Designing a minibinder for an MLP-like protein

The target is an MLP-like (major latex protein-like) protein from the olive family, Oleaceae, or possibly one domain of it.

Target sequence: MGLKGKLTAQIELRAGGDVFHDLFRYTPHQIPNISPTTIQGCELHEGEWGTVGSVYTWKYTHDGKPQVAKEVIESIDEEKRSVTFKLIEGDLLESLKAFKVGFHVETHGDIDLVTWTLEYEKLNDDVDDPITLLGFCIKLAKDIESHHLKAV

The site includes a strand running from K6 through Q10 to E12, with L113 on another strand. Beside them lie a helical surface (I131, T132, L134, G135 and I138) and the loop residues D63, G64, D128 and D129.

The starting binder has 79 residues: MNFKIKLYKSKDGKEVFLMIKIDGDAYVFVFDEDEEEEDILERIESRSPISKEVWKKLKKNPKALKILKEMLKLKKFLQ

Backbone model:
């Protein structure tokens, strides 16, 4: 079965401390103010912010198209400052049978190394690897850096 | 071990994406468009467990490493 894949991107950010992780985990409703061209909304559908099993509803733009997703927090690792979201509903299921997006953060002095990981299974061989989704994640991370640097 | 290496620019042209595909897994590194080849290679080699893992695999394949270096020298000609 050649339909499963994994994409990883690493980005160095001058974000300081736990800015990236805290944002996605506890206050993702602020992301539309930070990166309005990528994410237009994030709402808590079920559970509580920052907890395993909670469900976030995302409204976002990918490849110029407005899309929606419901994702459950599948796992959290406090030491790695890691969160994994599992897709349960949304436009991505039109091409992907399964999808998870996660990150972890390593701090090296004044640089945070953010690692995005996409894990997926394509519906069929005609579906391309979702490189543009990884690009979306990279753009989002850079906007978070830019927002942080303006406030410092 | 099967290597595929691609370079492409972001939509706004300010960043270069380096994809290194090894067998079934892809690793994407992001660099500023004007970043020098030598700095890019240093970051791949030194900065993270994922980058170090990729670098170890590249070192075992001299043809792939040569292609990567040649592509990075030509990145300024990407569209």

Every structure and outcome here is computed, and no affinity has been measured. Each variant is built on and compared with the baseline, the best design so far. The starting binder has no reliable placement on the target, so its residues begin without assignable contacts.

What does I to R at position 50, in the binder's second helix, do?

Prediction: The modelled interaction gets weaker. With neither version docking reliably, contacts cannot explain the loss.

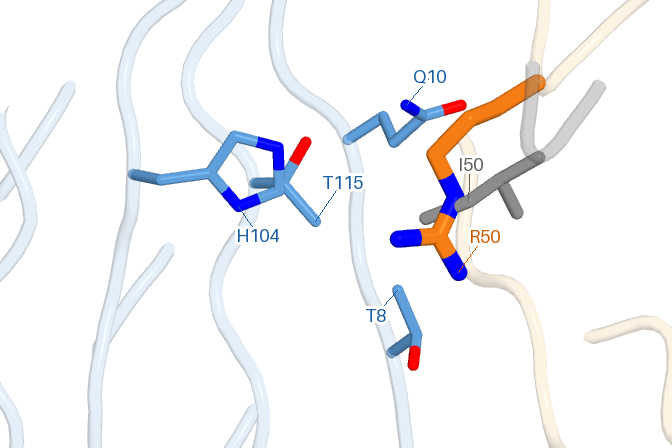
Position 50, I to R, near target T8, Q10, H104 and T115, with the old side chain gray, the new one orange and target residues blue. Only one of the repeated predictions is pictured each time, with dashes for its possible hydrogen bonds; the text counts only contacts that most of the models share.

What about P to R at position 49 with I to M at position 50, in the same helix?

Prediction: The pair is predicted to be neutral and is not kept. M50 does rest against the target's T8 and Q10, while R49 finds no lasting partner.

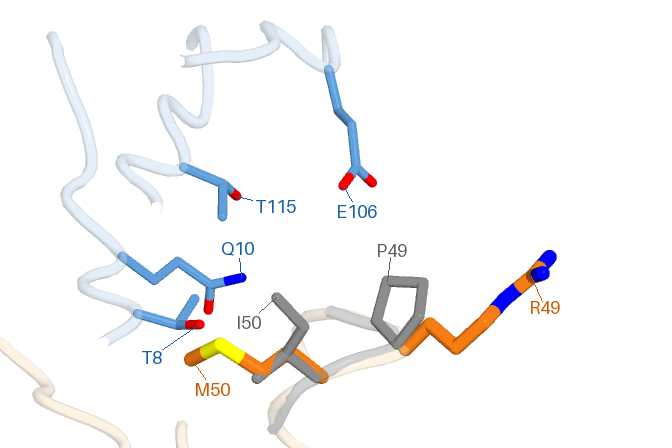
The replacements at positions 49 and 50, with target T8, Q10, E106 and T115.

How does the binder fare with K to A at position 11, in a loop, and F to L at position 29, in its third strand?

Prediction: Predicted affinity falls. The placement remains uncertain, and neither replacement can be singled out.

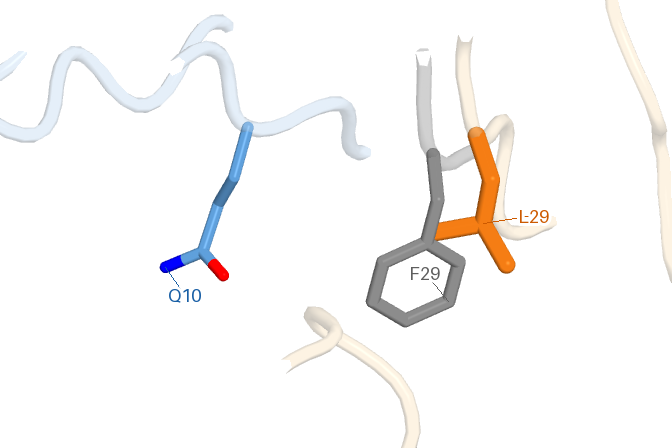
F to L at position 29, with target Q10.

What follows from F to R at position 17, in the second strand, and S to A at position 51, in the second helix?

Prediction: The modelled interaction is about the same, still without a settled arrangement. The baseline stands.

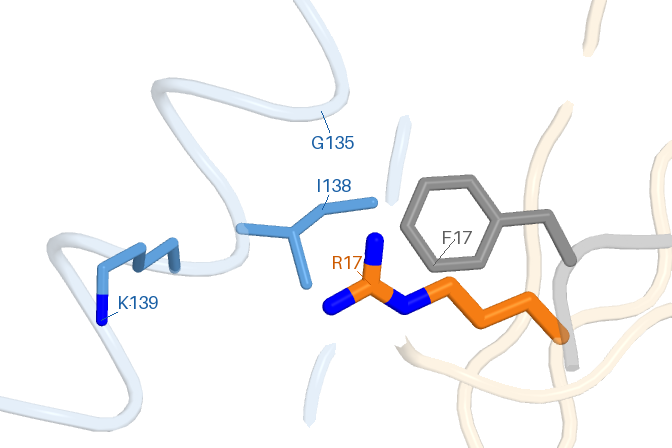
F to R at position 17, with target G135, I138 and K139.

What happens when K to E at position 21 reverses a charge on the second strand?

Prediction: Predicted affinity hardly moves. E21 holds no steady contact with the target, and K21 stays.

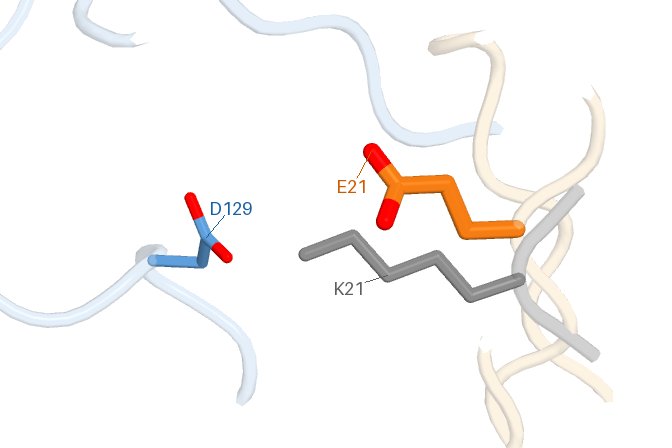
K to E at position 21, with target D129.

How does the third strand take Y to I at position 27, F to L at position 29 and V to A at position 30?

Prediction: This is a poorer predicted binder, again with no dependable placement. All three side chains shrink, which might loosen the binder's own fold, but no contacts account for the result.

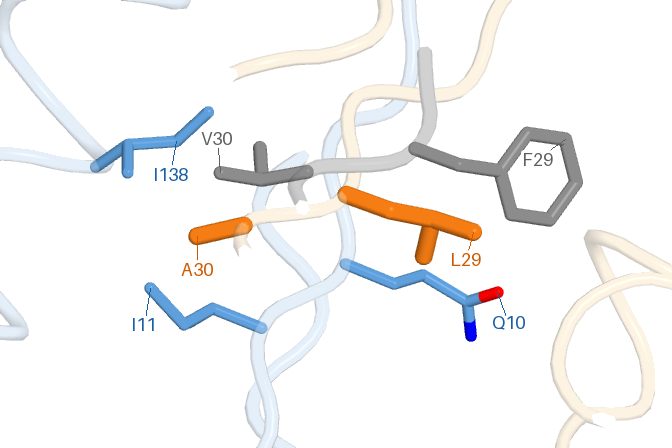
The replacements at positions 29 and 30, with target Q10, I11 and I138.

And A to D at position 26, V to A at position 28 and V to N at position 30, on that same strand?

Prediction: The combination is predicted to be deleterious and yields no trustworthy interface. Valine favors strands more than alanine or asparagine does, so the strand itself may suffer.

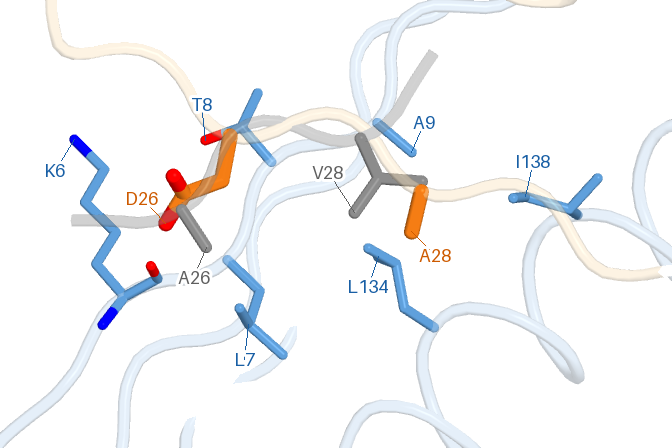
The replacements at positions 26 and 28, with target K6, L7, T8, A9, L134 and I138.

What does V to Q at position 28 do alone?

Prediction: The modelled interaction weakens, and the docking stays unresolved. Both variants that give up V28 lose ground, hinting at a preference for a branched, nonpolar side chain.

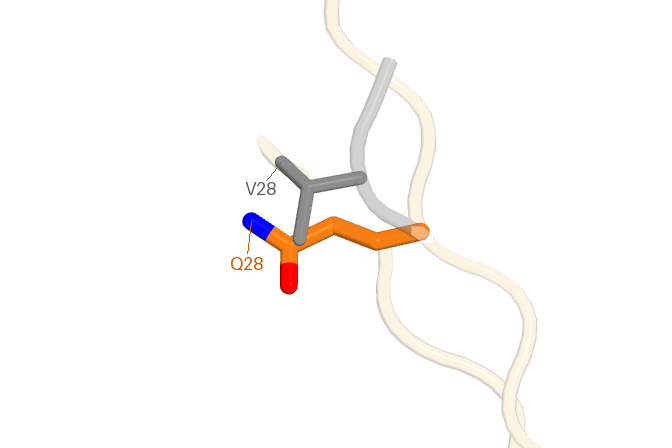
V to Q at position 28, with the old binder laid onto the new pose and no target residue close enough to draw.

What does A to G at position 26, also in the third strand, do alone?

Prediction: Predicted affinity rises sharply, and this variant becomes the baseline. The binder now has a defined position, with the backbone of G26 hydrogen bonding to the backbone of the target's K6 and T8, as paired strands do in a sheet. Losing the methyl group probably gives the strand the room or flexibility to make this approach.

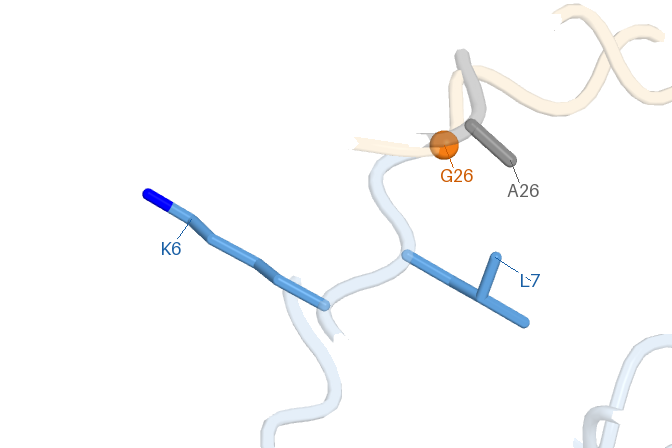
A to G at position 26, with target K6 and L7.

The binder's K11 now touches the target's D63 and hydrogen bonds to its backbone. F17 lies against the target's I131 and G135, and V30 against I138. What comes of K to Y at position 11, F to Y at position 17 and V to I at position 30?

Prediction: The modelled interaction gets stronger, and all three carry forward. Y11 loses the hydrogen bond but covers the target's D63 and G64. Y17 adds the target's T132 to its partners, I30 stays on I138, and the unchanged V28 gains contact with I131. Fuller coverage of the target's helix and loop is a plausible cause, though the credit cannot be divided.

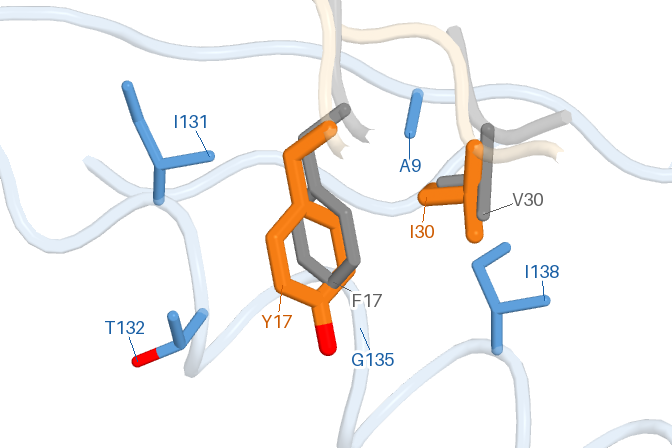
The replacements at positions 17 and 30, with target A9, I131, T132, G135 and I138.

In a binder loop, S48 sits against the target's Q10 and hydrogen bonds to it. What does S to T at position 48 change?

Prediction: The replacement is predicted to be beneficial and joins the baseline. T48 preserves the hydrogen bond and also reaches the target's L113. Threonine keeps the hydroxyl and adds a methyl group, which likely suits a spot with both polar and nonpolar neighbors.

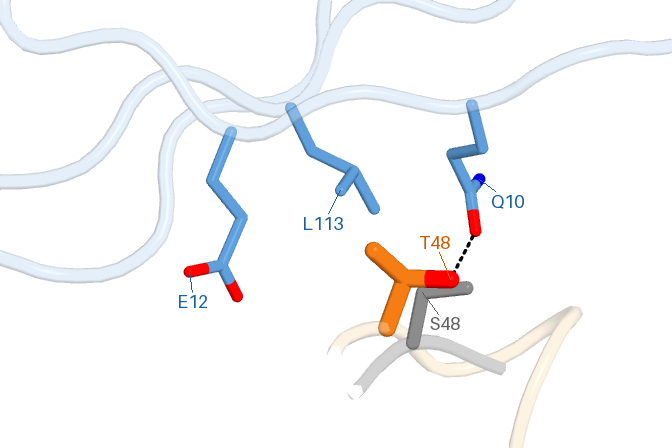
S to T at position 48, with target Q10, E12 and L113.

The binder's Y17 covers the target's I131, T132 and G135, D25 grazes K6, and I30 meets I138. What about Y to W at position 17, D to S at position 25 and I to V at position 30?

Prediction: This is a far poorer predicted binder, and it no longer docks reliably. Valine at position 30 was compatible with docking earlier, so suspicion falls on the other replacements. Tryptophan may be too bulky against the target's helix, but it is not tested alone.

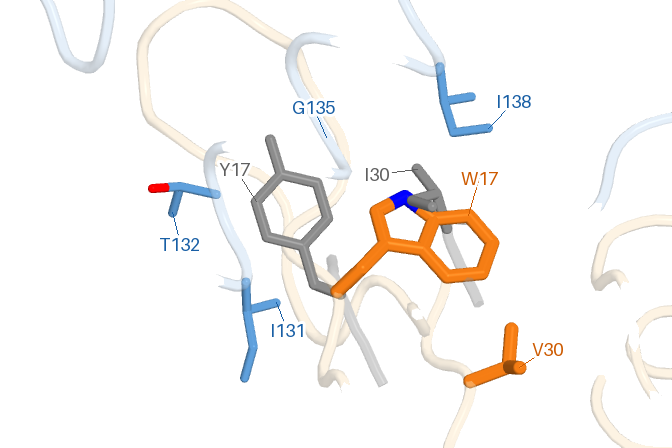
The replacements at positions 17 and 30, with the variant laid onto the earlier design's pose beside target I131, T132, G135 and I138.

R43, in the binder's first helix, has no persistent target contact. I50 leans on the target's Q10 and hydrogen bonds to it through its own backbone. How do R to Y at position 43 and I to M at position 50 fare?

Prediction: Predicted affinity rises, and both enter the baseline. Y43 only brushes the target's Q10, while M50 keeps the backbone bond and stretches across T8, A9 and Q10. Its flexible, nonpolar chain may fit this strand well, though neither replacement is isolated. M50 brought no net gain earlier, when it came with R49 and before G26 was in place.

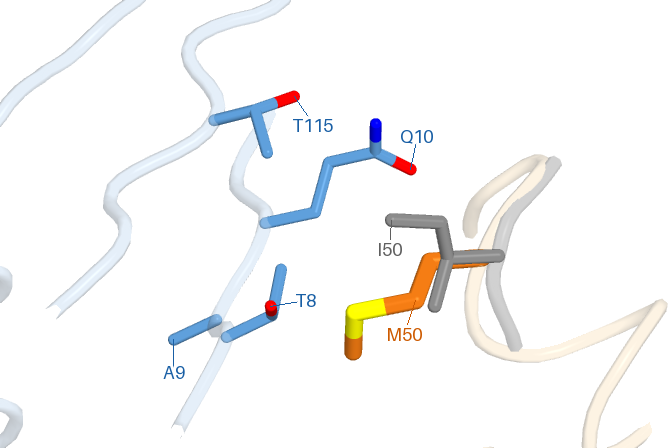
I to M at position 50, with target T8, A9, Q10 and T115.

With the binder's Y17 still spanning the target's I131, T132 and G135, what does Y to V at position 17 do?

Prediction: Predicted affinity drops, so Y17 stays. V17 retains only the contact with the target's I131. Glycine leaves an open patch on a helix, and a ring can probably cover G135 where valine falls short.

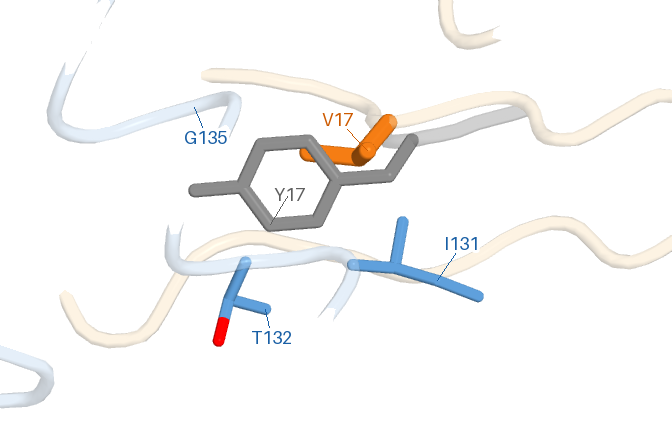
Y to V at position 17, with target I131, T132 and G135.

The binder's V16, in the second strand, and D34, in a loop, make no regular target contact, while M50 lies along the target's T8, A9 and Q10. What results from V to I at position 16, D to L at position 34 and M to N at position 50?

Prediction: The modelled interaction gets weaker, and the baseline holds. I16 and L34 find no steady partners either. N50 keeps its contacts with the target's Q10 and gains a hydrogen bond to T8, but no longer packs against T8 and A9. That bond may not repay the lost packing, although the other replacements could contribute.

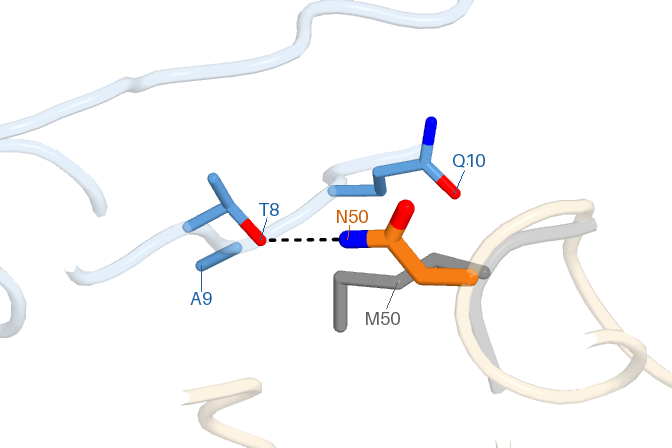
M to N at position 50, with target T8, A9 and Q10.

M19, on the binder's second strand, nestles against the target's L7, D129 and I131. What does M to L at position 19 do?

Prediction: The replacement is predicted to be neutral, and M19 is retained. L19 only skims the same residues, so this position seems to tolerate a looser nonpolar fit.

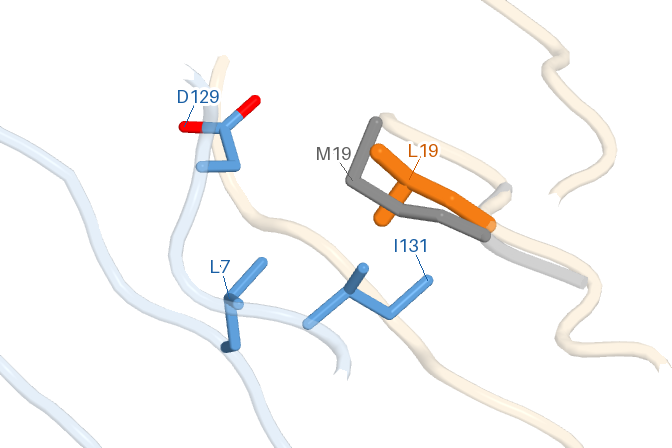
M to L at position 19, with target L7, D129 and I131.

The best design carries Y11, Y17, G26, I30, Y43, T48 and M50. It is a far better predicted binder than the start, with a confidently modelled interface.

Final sequence: MNFKIKLYKSYDGKEVYLMIKIDGDGYVFIFDEDEEEEDILEYIESRTPMSKEVWKKLKKNPKALKILKEMLKLKKFLQ

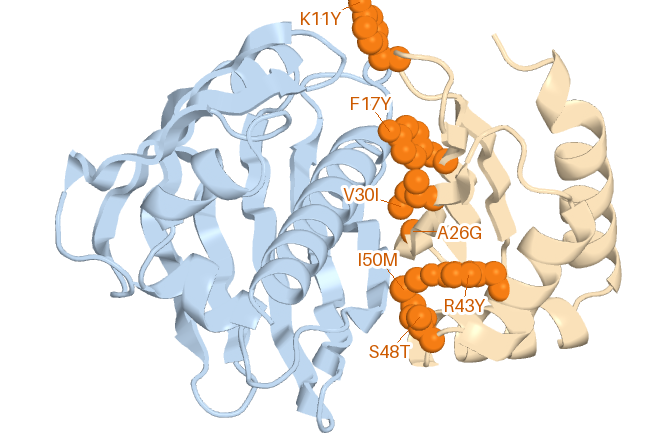
The whole final complex, with the target pale blue, the binder pale orange and side chains that differ from the start as orange spheres.

What, then, does this target want? Above all, the predictions favor strand pairing: glycine at binder position 26 bonds backbone to backbone with the target's K6 and T8, and V28 continues the pairing at T8. They also favor nonpolar cover beside it, with V28 on the target's L7, I131 and L134, I30 on I138, methionine or leucine at position 19, and a tyrosine-sized ring at position 17 over I131, T132 and G135.

Around the target's Q10, they favor a small hydroxyl-bearing side chain, threonine, at position 48 and a long nonpolar one at position 50, while the binder's P49 covers L113 in the final model. At the edges, the binder's Y8 meets the target's T132, Y11 meets D63 and G64, and K21 forms a salt bridge with D129, though their separate worth is not established.

The predictions argue against a side chain at position 26, glutamine at 28, valine at 17 and arginine at 50, with the cautions at 28 and 50 coming from before the binder docked reliably. Tryptophan at 17 and asparagine at 50 are also doubtful choices, although each appears only alongside other replacements.